Side-chain replacements in a minibinder against a thioredoxin domain

The target is a thioredoxin domain-containing protein from Betaproteobacteria: MKKWLIVFSLLSGFVQAETAIFSAQLPDLKNKIQAISQWKGKPLIVNFWATWCGPCREEIPEFIALQKQYAGKVQFIGIAIDEQKDVAAFSKQYGINYPILTGEANAMELMRKEGNQLGGLPFTAIYNAKGERIAIELGRLKKEKLENYLKELTRK

The starting binder is a helical miniprotein of 90 residues: SRQDIRNMIKFIKHIMRFVERNAKSREELIAIADRFIASFPGYEGGEAVRRELQRRFDRLKRRYGDPEELKREFYELLEEVAEELRRQLQ

In silico complex, binder last:
């Protein structure tokens, strides 16, 4: 279960595996398993959502716009806790322009490990380019607040 | 609308799955359930459903001290609500 620990024991420092997110593998909308570690190396916005979630539907158009604006600098991904068929139809309808993964028990467990103990949606976890989780947002994440994160994450 | 009813049913199924996997103690069960009920969709009729769910769950909390019994009774409550919502789709 503990897989890709980067171990450099020069001092007695604690070597922390990246957050659970980068050890996760989930199917995409074509039912092909994707390792989330493939998106390591850039600031990463991970959004847990579902098609039946009203506040999720409200924030997704804003996420689409921001992914377009920050293309190449920041990566968004969505993890839908919902049925693939419904998610695929929704993604097509809304024009989601970032990778969407799906899951059930393992996506729910992953969400808890990333700081959402009670399971409410939407939930957004925010990671810097080093793969460190710098923030979590429980509930609808408004565009202005997300923009502040993105500006900070991409500041030189 | 019919889509609102379907969304409420999916929400209920999500609660059931999340509780099954993650509620390991009575305290966790109560916290998770109360959070989800508070977040029940406010579609047409949804507020009335939310209030009834909270009332009935509050009674279950008082009646059942054992976490597994409380969980089982909560599942039955959720399934009753989901079944009533399904009937409205007919």
């Amino acid at each position: 279960m503990k897989k890709w620990l980067i171990v450099f024991s020069l001092l007695s420092g604690f070597v922390q595996a990246e957050t659970a997110i980068f050890s996760a593998q989930l199917p995409d909308l074509k039912n092909k398993i994707q390792a989330i570690s493939q998106w390591k190396g850039k600031p990463l916005i991970v959004n847990f959502w579902a098609t039946w979630c009203g506040p999720c539907r409200e924030e997704i158009p804003e996420f689409i716009a921001l992914q377009k604006q920050y293309a190449g600098k920041v990566q968004f991904i969505g993890i839908a806790i919902d049925e693939q068929k419904d998610v695929a139809a929704f993604s097509k309808q809304y024009g989601i322009n970032y990778p969407i993964l799906t899951g059930e028990a393992n996506a729910m467990e992953l969400m808890r490990k990333e700081g959402n103990q009670l399971g409410g949606l939407p939930f957004t976890a925010i990671y810097n380019a080093k793969g460190e989780r710098i923030a979590i947002e429980l509930g609808r994440l408004k565009k202005e607040k997300l923009e502040n994160y993105l500006k900070e994450l991409t500041r030189k | 609308s019919r889509q609102d009813i379907r969304n409420m049913i999916k929400f209920i199924k999500h609660i059931m799955r999340f509780v099954e996997r993650n509620a390991k103690s009575r305290e966790e069960l109560i916290a998770i359930a109360d959070r989800f009920i508070a977040s029940f969709p406010g579609y047409e009729g949804g507020e009335a459903v939310r209030r009834e769910l909270q009332r009935r769950f509050d009674r279950l909390k008082r009646r059942y001290g054992d976490p597994e019994e409380l969980k089982r009774e909560f599942y039955e409550l959720l399934e009753e609500v989901a079944e009533e919502l399904r009937r409205q789709l007919q």

The site on the target includes the loop residue W52, a helix carrying M108 and R112, and a second loop running through L118 and G119. At the start, the binder's first helix sets N7, K10, F11 and H14 against W52, while F18 and N22 meet the target helix. The binder's second helix brings I32, R35 and F36 to the L118 loop.

All structures and binding effects here come from computation, and experiments would be needed to confirm them. Each candidate is built from, and compared with, the best design so far, called the parent.

The first replacement, R35H in the binder's second helix, is predicted to be advantageous, and this candidate becomes the parent. Histidine rests against target L118, as arginine does, so the differences appear elsewhere: binder H14 gains a hydrogen bond to the backbone of target G119, and binder F36 now reaches L118 too. A compact ring may let the two surfaces settle together more easily.

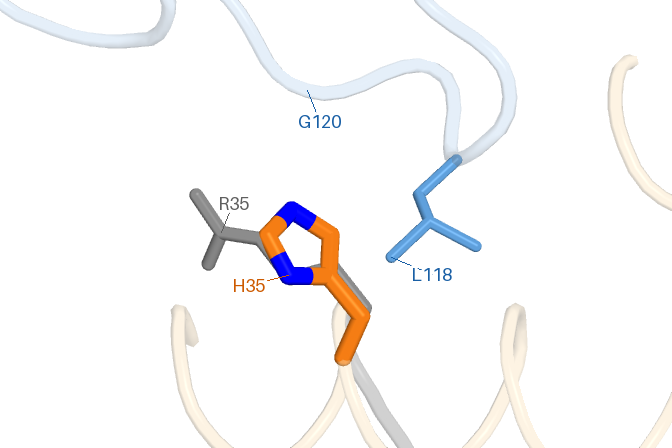
Binder R35H beside target L118 and G120, with the old side chain gray, the new one orange and target residues blue. Here and below, any dashes link polar atoms that lie close in one sampled model; only those that persist from model to model count as bonds in the text.

A31E, a turn earlier on that helix, is predicted to be tolerated, with no clear change. Alanine only grazes target L118, whereas the longer glutamate lies against it. Added contact is not always a benefit, and the parent keeps its alanine.

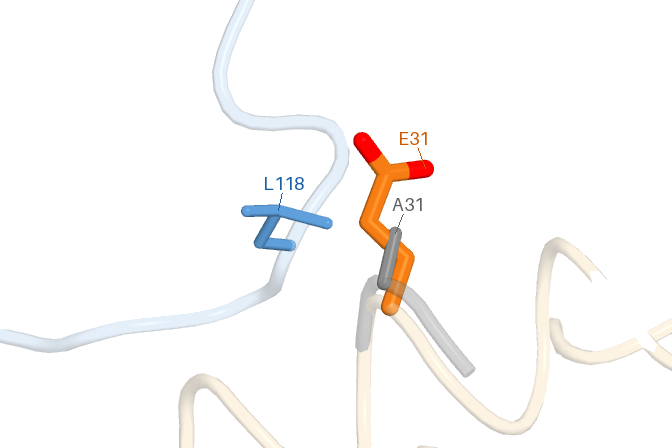
Binder A31E next to target L118.

With F11Y+F18L in the first helix, computed binding goes down and the pair is dropped. Tyrosine still meets target W52, but the smaller leucine gives up target Q117 while keeping M108, L118 and G119. Binder N22 also loses target R112, and binder H14 loses target I81. Reduced bulk at position 18 is a plausible cause, though the tyrosine could contribute.

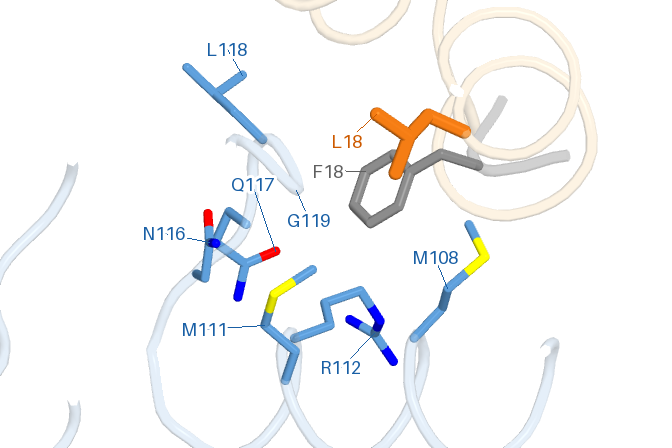
Binder F18L among target M108, R112, Q117, L118 and G119.

F36N raises computed binding by a large margin and is carried forward. In place of a phenyl ring leaning on target L118 and G119, the second helix now offers a small amide that hydrogen-bonds to the L118 backbone. This loop's exposed backbone probably suits a polar partner. Binder H14 also trades target I81 for L121, binder H35 gains target L138, and binder R17 draws away from target E104 and M108.

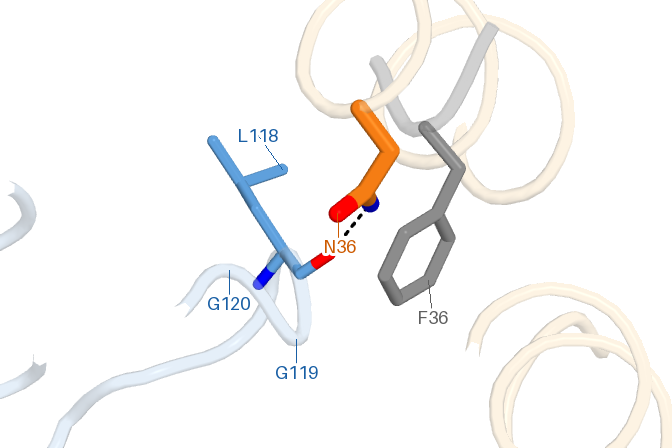
Binder F36N alongside target L118, G119 and G120.

K10E+Y43W is predicted to be damaging, so the parent stands. Binder position 10 stays against target W52, and loop position 43 only skims target W52, C53 and G54 with either ring. However, binder H14 and H35 lose target L121 and L138, respectively. A glutamate near the target's acidic D82 and D86 may be unfavorable, but its effect cannot be separated from the tryptophan's.

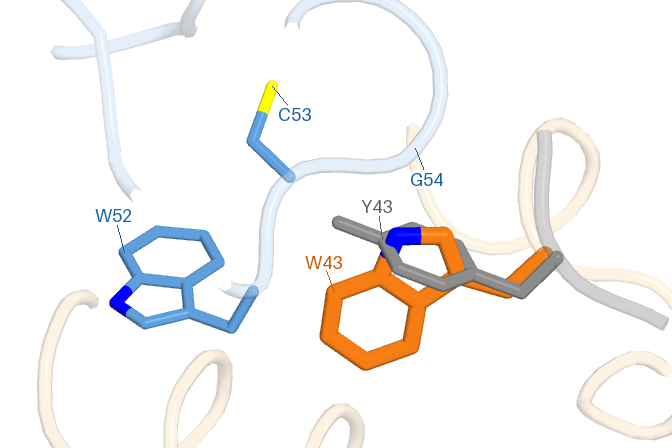
Binder Y43W near target W52, C53 and G54.

Computed binding falls with F11V, which is set aside. Valine still touches target W52, while neighboring binder H14 loses target L121. A short, branched side chain presumably covers the tryptophan less well than a broad ring, and valine is also less suited to a helix.

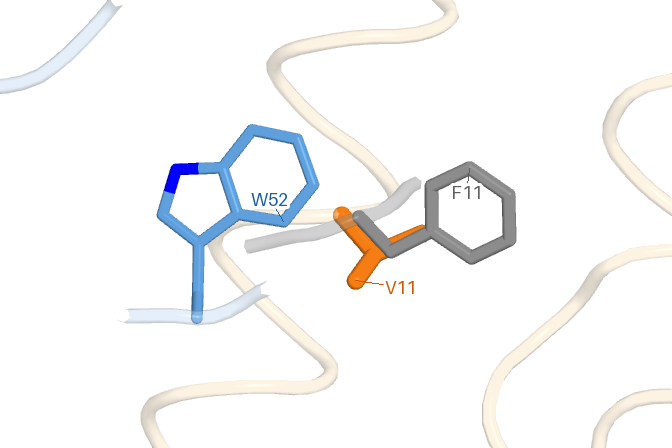
Binder F11V facing target W52.

H35M is predicted to be severely damaging, and histidine stays. Methionine retains target L118 but exchanges L138 for G120, while binder R17 gains contact with target M108. Histidine outperforms both arginine and methionine here, suggesting that its ring fits better than a long, flexible chain. The contacts alone do not explain so large a drop.

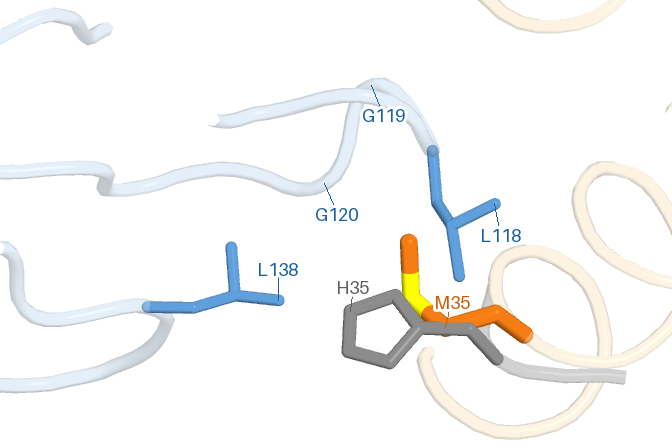
Binder H35M with target L118, G119, G120 and L138.

For K10V+N36S, computed binding drops sharply, and the candidate is rejected. In the parent, the lysine lies along target W52 and the asparagine bonds to the backbone of target L118. The altered binder cannot be placed reliably on the target, so its contacts are unknown. Serine may be too short to make that bond, although either replacement could be responsible.

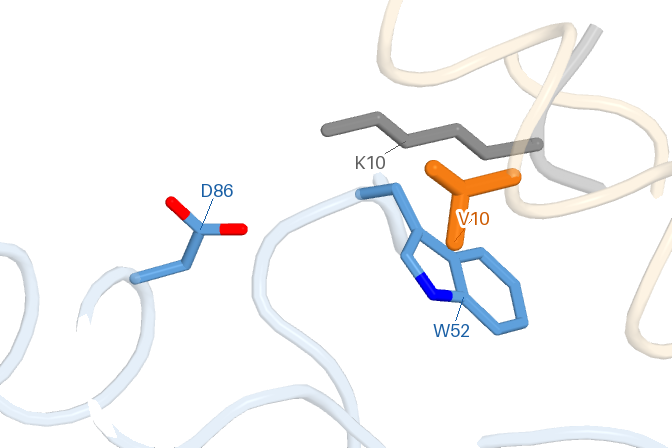
Binder K10V near target W52 and D86.

R17M, in the first helix, lowers computed binding and is not kept. Arginine only brushes target M108 in this parent, whereas methionine sits against both M108 and E104. Binder K10 also gains a salt bridge to target D82, and binder H14 reaches M108. These added contacts leave the decline unexplained.

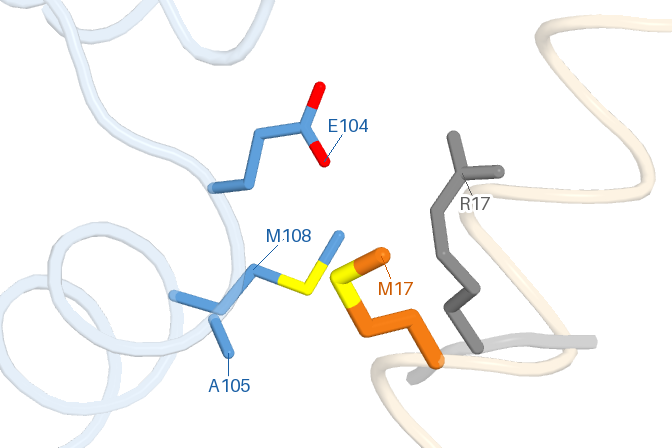
Binder R17M opposite target E104, A105 and M108.

With F18W+G42Q, computed binding goes up, and both replacements enter the parent. Tryptophan keeps phenylalanine's contacts with target M108, Q117, L118 and G119, extends to M111 and R112, and hydrogen-bonds to the Q117 backbone. Its larger ring system carries an NH donor that phenylalanine lacks. At the end of the second helix, where glycine hardly reaches the target, glutamine bonds to the backbone of target G54 and rests on P55. Binder R17 regains target M108 and its salt bridge with E104, while binder H14 loses target L121. Either replacement, or both, may account for the gain.

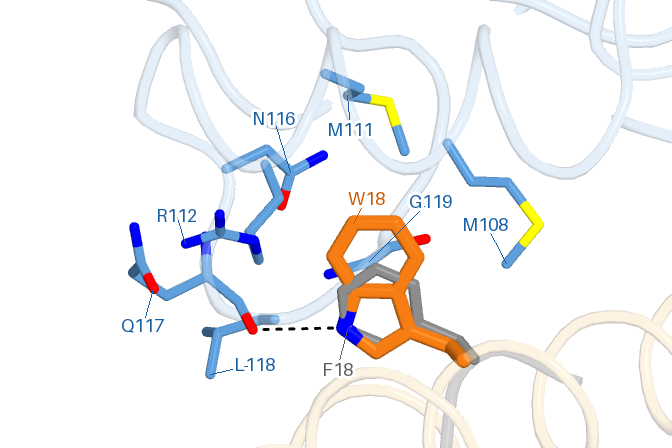
Binder F18W among target M108, M111, R112, Q117, L118 and G119.

N22D sends computed binding steeply down, so asparagine remains in the first helix. Its hydrogen bond to target R112 becomes a salt bridge with aspartate. Across the interface, binder Q42 loses target G54 and P55, and binder Y43 picks up target R57. The binder may be shifting at a cost that the new charge pair does not repay.

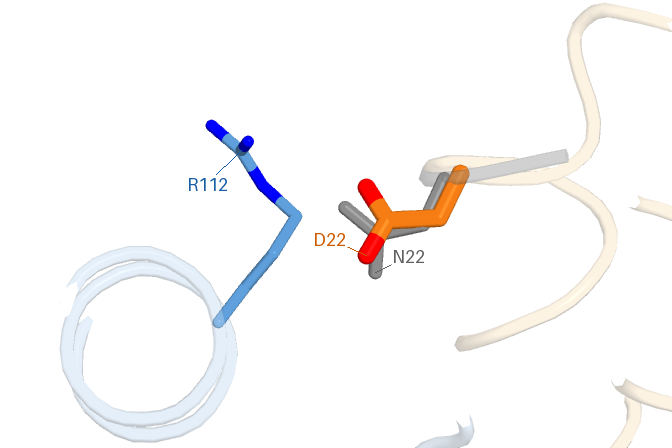
Binder N22D beside target R112.

The pair N7M+N22Q is predicted to be damaging and is left behind. Methionine touches target W52 just as asparagine does. Glutamine keeps the hydrogen bond to target R112, and its backbone adds another, but binder H35 loses target L138. That loss may matter, though neither replacement can be singled out.

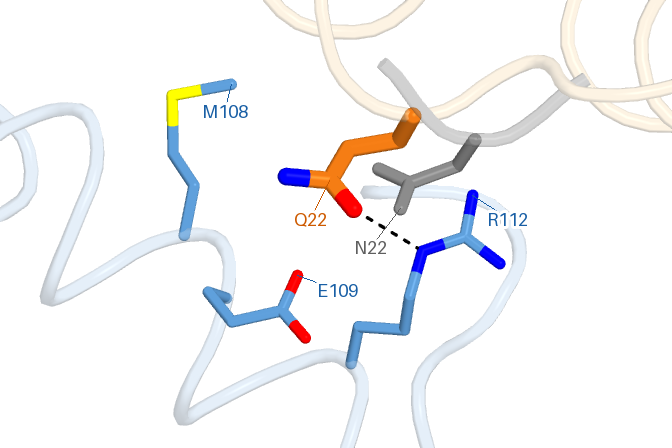
Binder N22Q with target M108, E109 and R112.

N7D+P67L leaves computed binding essentially level, and the parent is unchanged. Aspartate stays against target W52 and adds a salt bridge to R57, while binder H35 loses target L138. Position 67, in the binder's fourth helix, has no lasting contact with the target before or after. Salt bridges open to water often contribute little, which may be the case here.

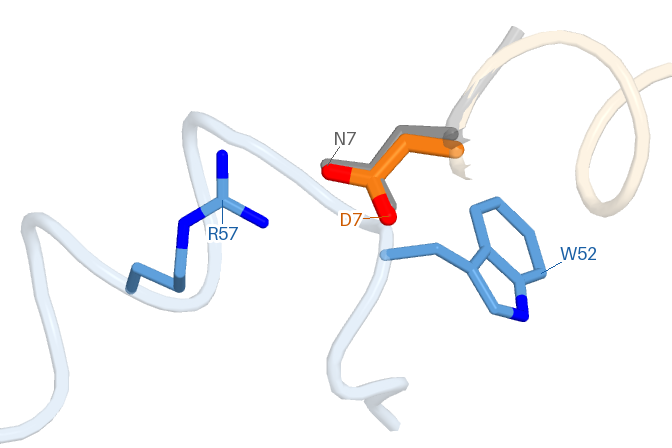
Binder N7D with target W52 and R57.

W18R is predicted to be highly damaging and is discarded. It removes the ring that spans the target's M108 helix and L118 loop, and no dependable arrangement of the complex emerges. Together with the other variants at this position, the result suggests a preference for a broad aromatic surface over a flexible, charged chain.

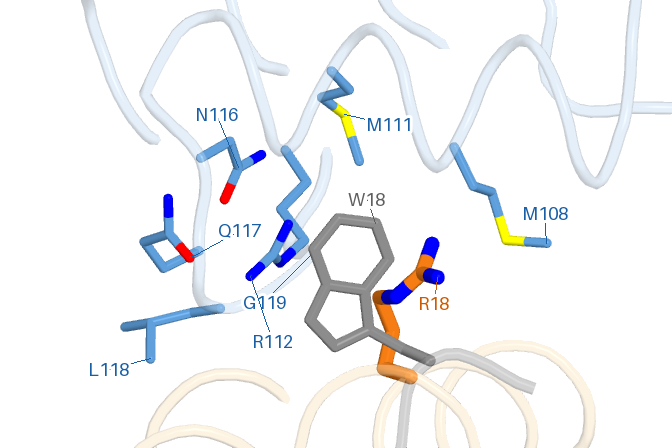
Binder W18R amid target M108, M111, R112, Q117 and L118.

Computed binding declines with R17F+Y43I, and neither is retained. Phenylalanine contacts target A105 and M108 but cannot form arginine's salt bridge to E104. Isoleucine lacks tyrosine's hydrogen bond to the backbone of target W52 and scarcely reaches that residue. Binder N22 and Q42 also lose their hydrogen bonds to target R112 and G54, so the cost may be spread over several polar links.

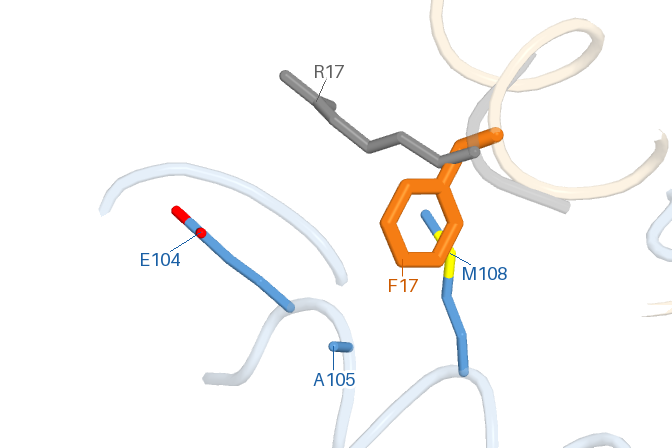
Binder R17F next to target E104, A105 and M108.

F11H+H14E brings a large fall in computed binding and goes no further. Both first-helix positions still touch target W52, but position 14 loses its hydrogen bond to the backbone of target G119. Binder H35 takes up a bond there, while binder R17 loses target E104 and binder N22 loses target R112. Unlike histidine, glutamate normally cannot donate a hydrogen bond, which may matter alongside the more polar ring at position 11.

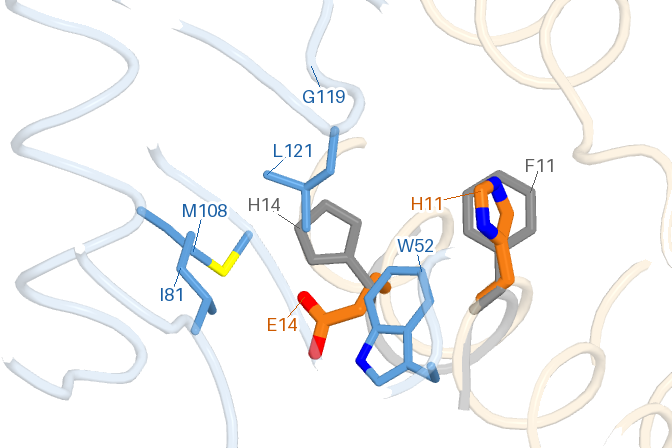
Binder H14E and F11H with target W52, I81, M108, G119 and L121.

H14Q+Y43M is predicted to be strongly damaging, leaving the parent in place. Glutamine stays on target W52 but misses the G119 backbone bond, and methionine forfeits the bond to the W52 backbone. The links from binder R17 and N22 to target E104 and R112 disappear again. Since a neutral side chain also loses the G119 bond, histidine's shape may be important, although position 14 is never changed alone.

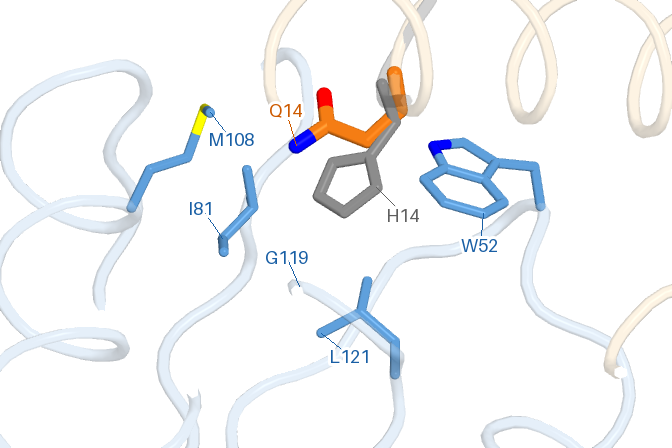
Binder H14Q near target W52, I81, M108, G119 and L121.

With I32W in the second helix, computed binding goes far down, and isoleucine is kept. Tryptophan maintains contact with target L118 and adds a hydrogen bond to its backbone. Yet binder W18 loses its bond to target Q117, and binder Q42 leaves target G54 and P55. The extra bulk probably disturbs the fit of the wider interface.

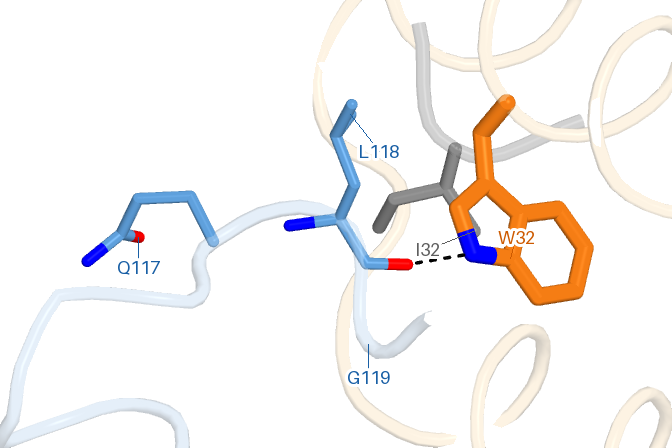
Binder I32W beside target Q117, L118 and G119.

The best design overall carries F18W+R35H+F36N+G42Q and is predicted to bind far better than the start, with a confidently modelled interface. Its sequence is: SRQDIRNMIKFIKHIMRWVERNAKSREELIAIADHNIASFPQYEGGEAVRRELQRRFDRLKRRYGDPEELKREFYELLEEVAEELRRQLQ

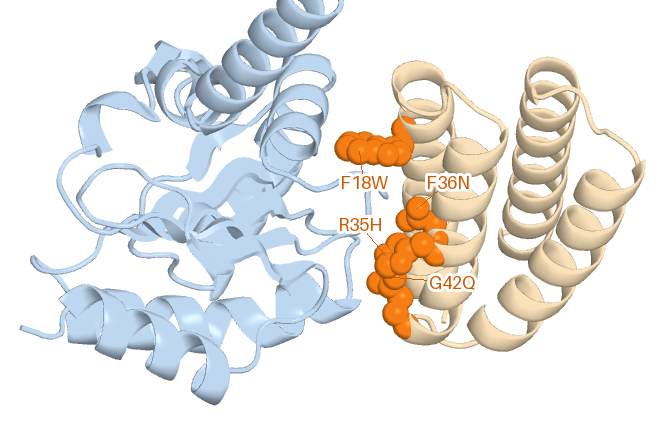
The whole final complex, with the target pale blue, the binder pale orange and side chains that differ from the start as orange spheres.

Against this target, the predictions favor well-fitted rings combined with hydrogen bonds to exposed backbone. Around the target's L118 loop, that means a small amide at binder position 36, the clearest gain from a single replacement, with histidine at 35 and a modest hydrophobic residue such as isoleucine at 32. Tryptophan at 18 and glutamine at 42 are favored as a pair, the first spanning the target's helix and loop and the second reaching target G54 and P55.

Around target W52, the preferred binder keeps K10, an aromatic F11, H14 bonded to the target's G119 backbone, and Y43 bonded to the backbone of W52 itself. Binder R17 and a neutral N22 partner target E104 and R112. The predictions argue against extra bulk at binder position 32, a phenyl ring at 36, long flexible chains at 35, valine at 11, methionine at 17, arginine at 18 and aspartate at 22. They also favor judging the interface as a whole, because a new hydrogen bond or salt bridge in one place can come with losses in another.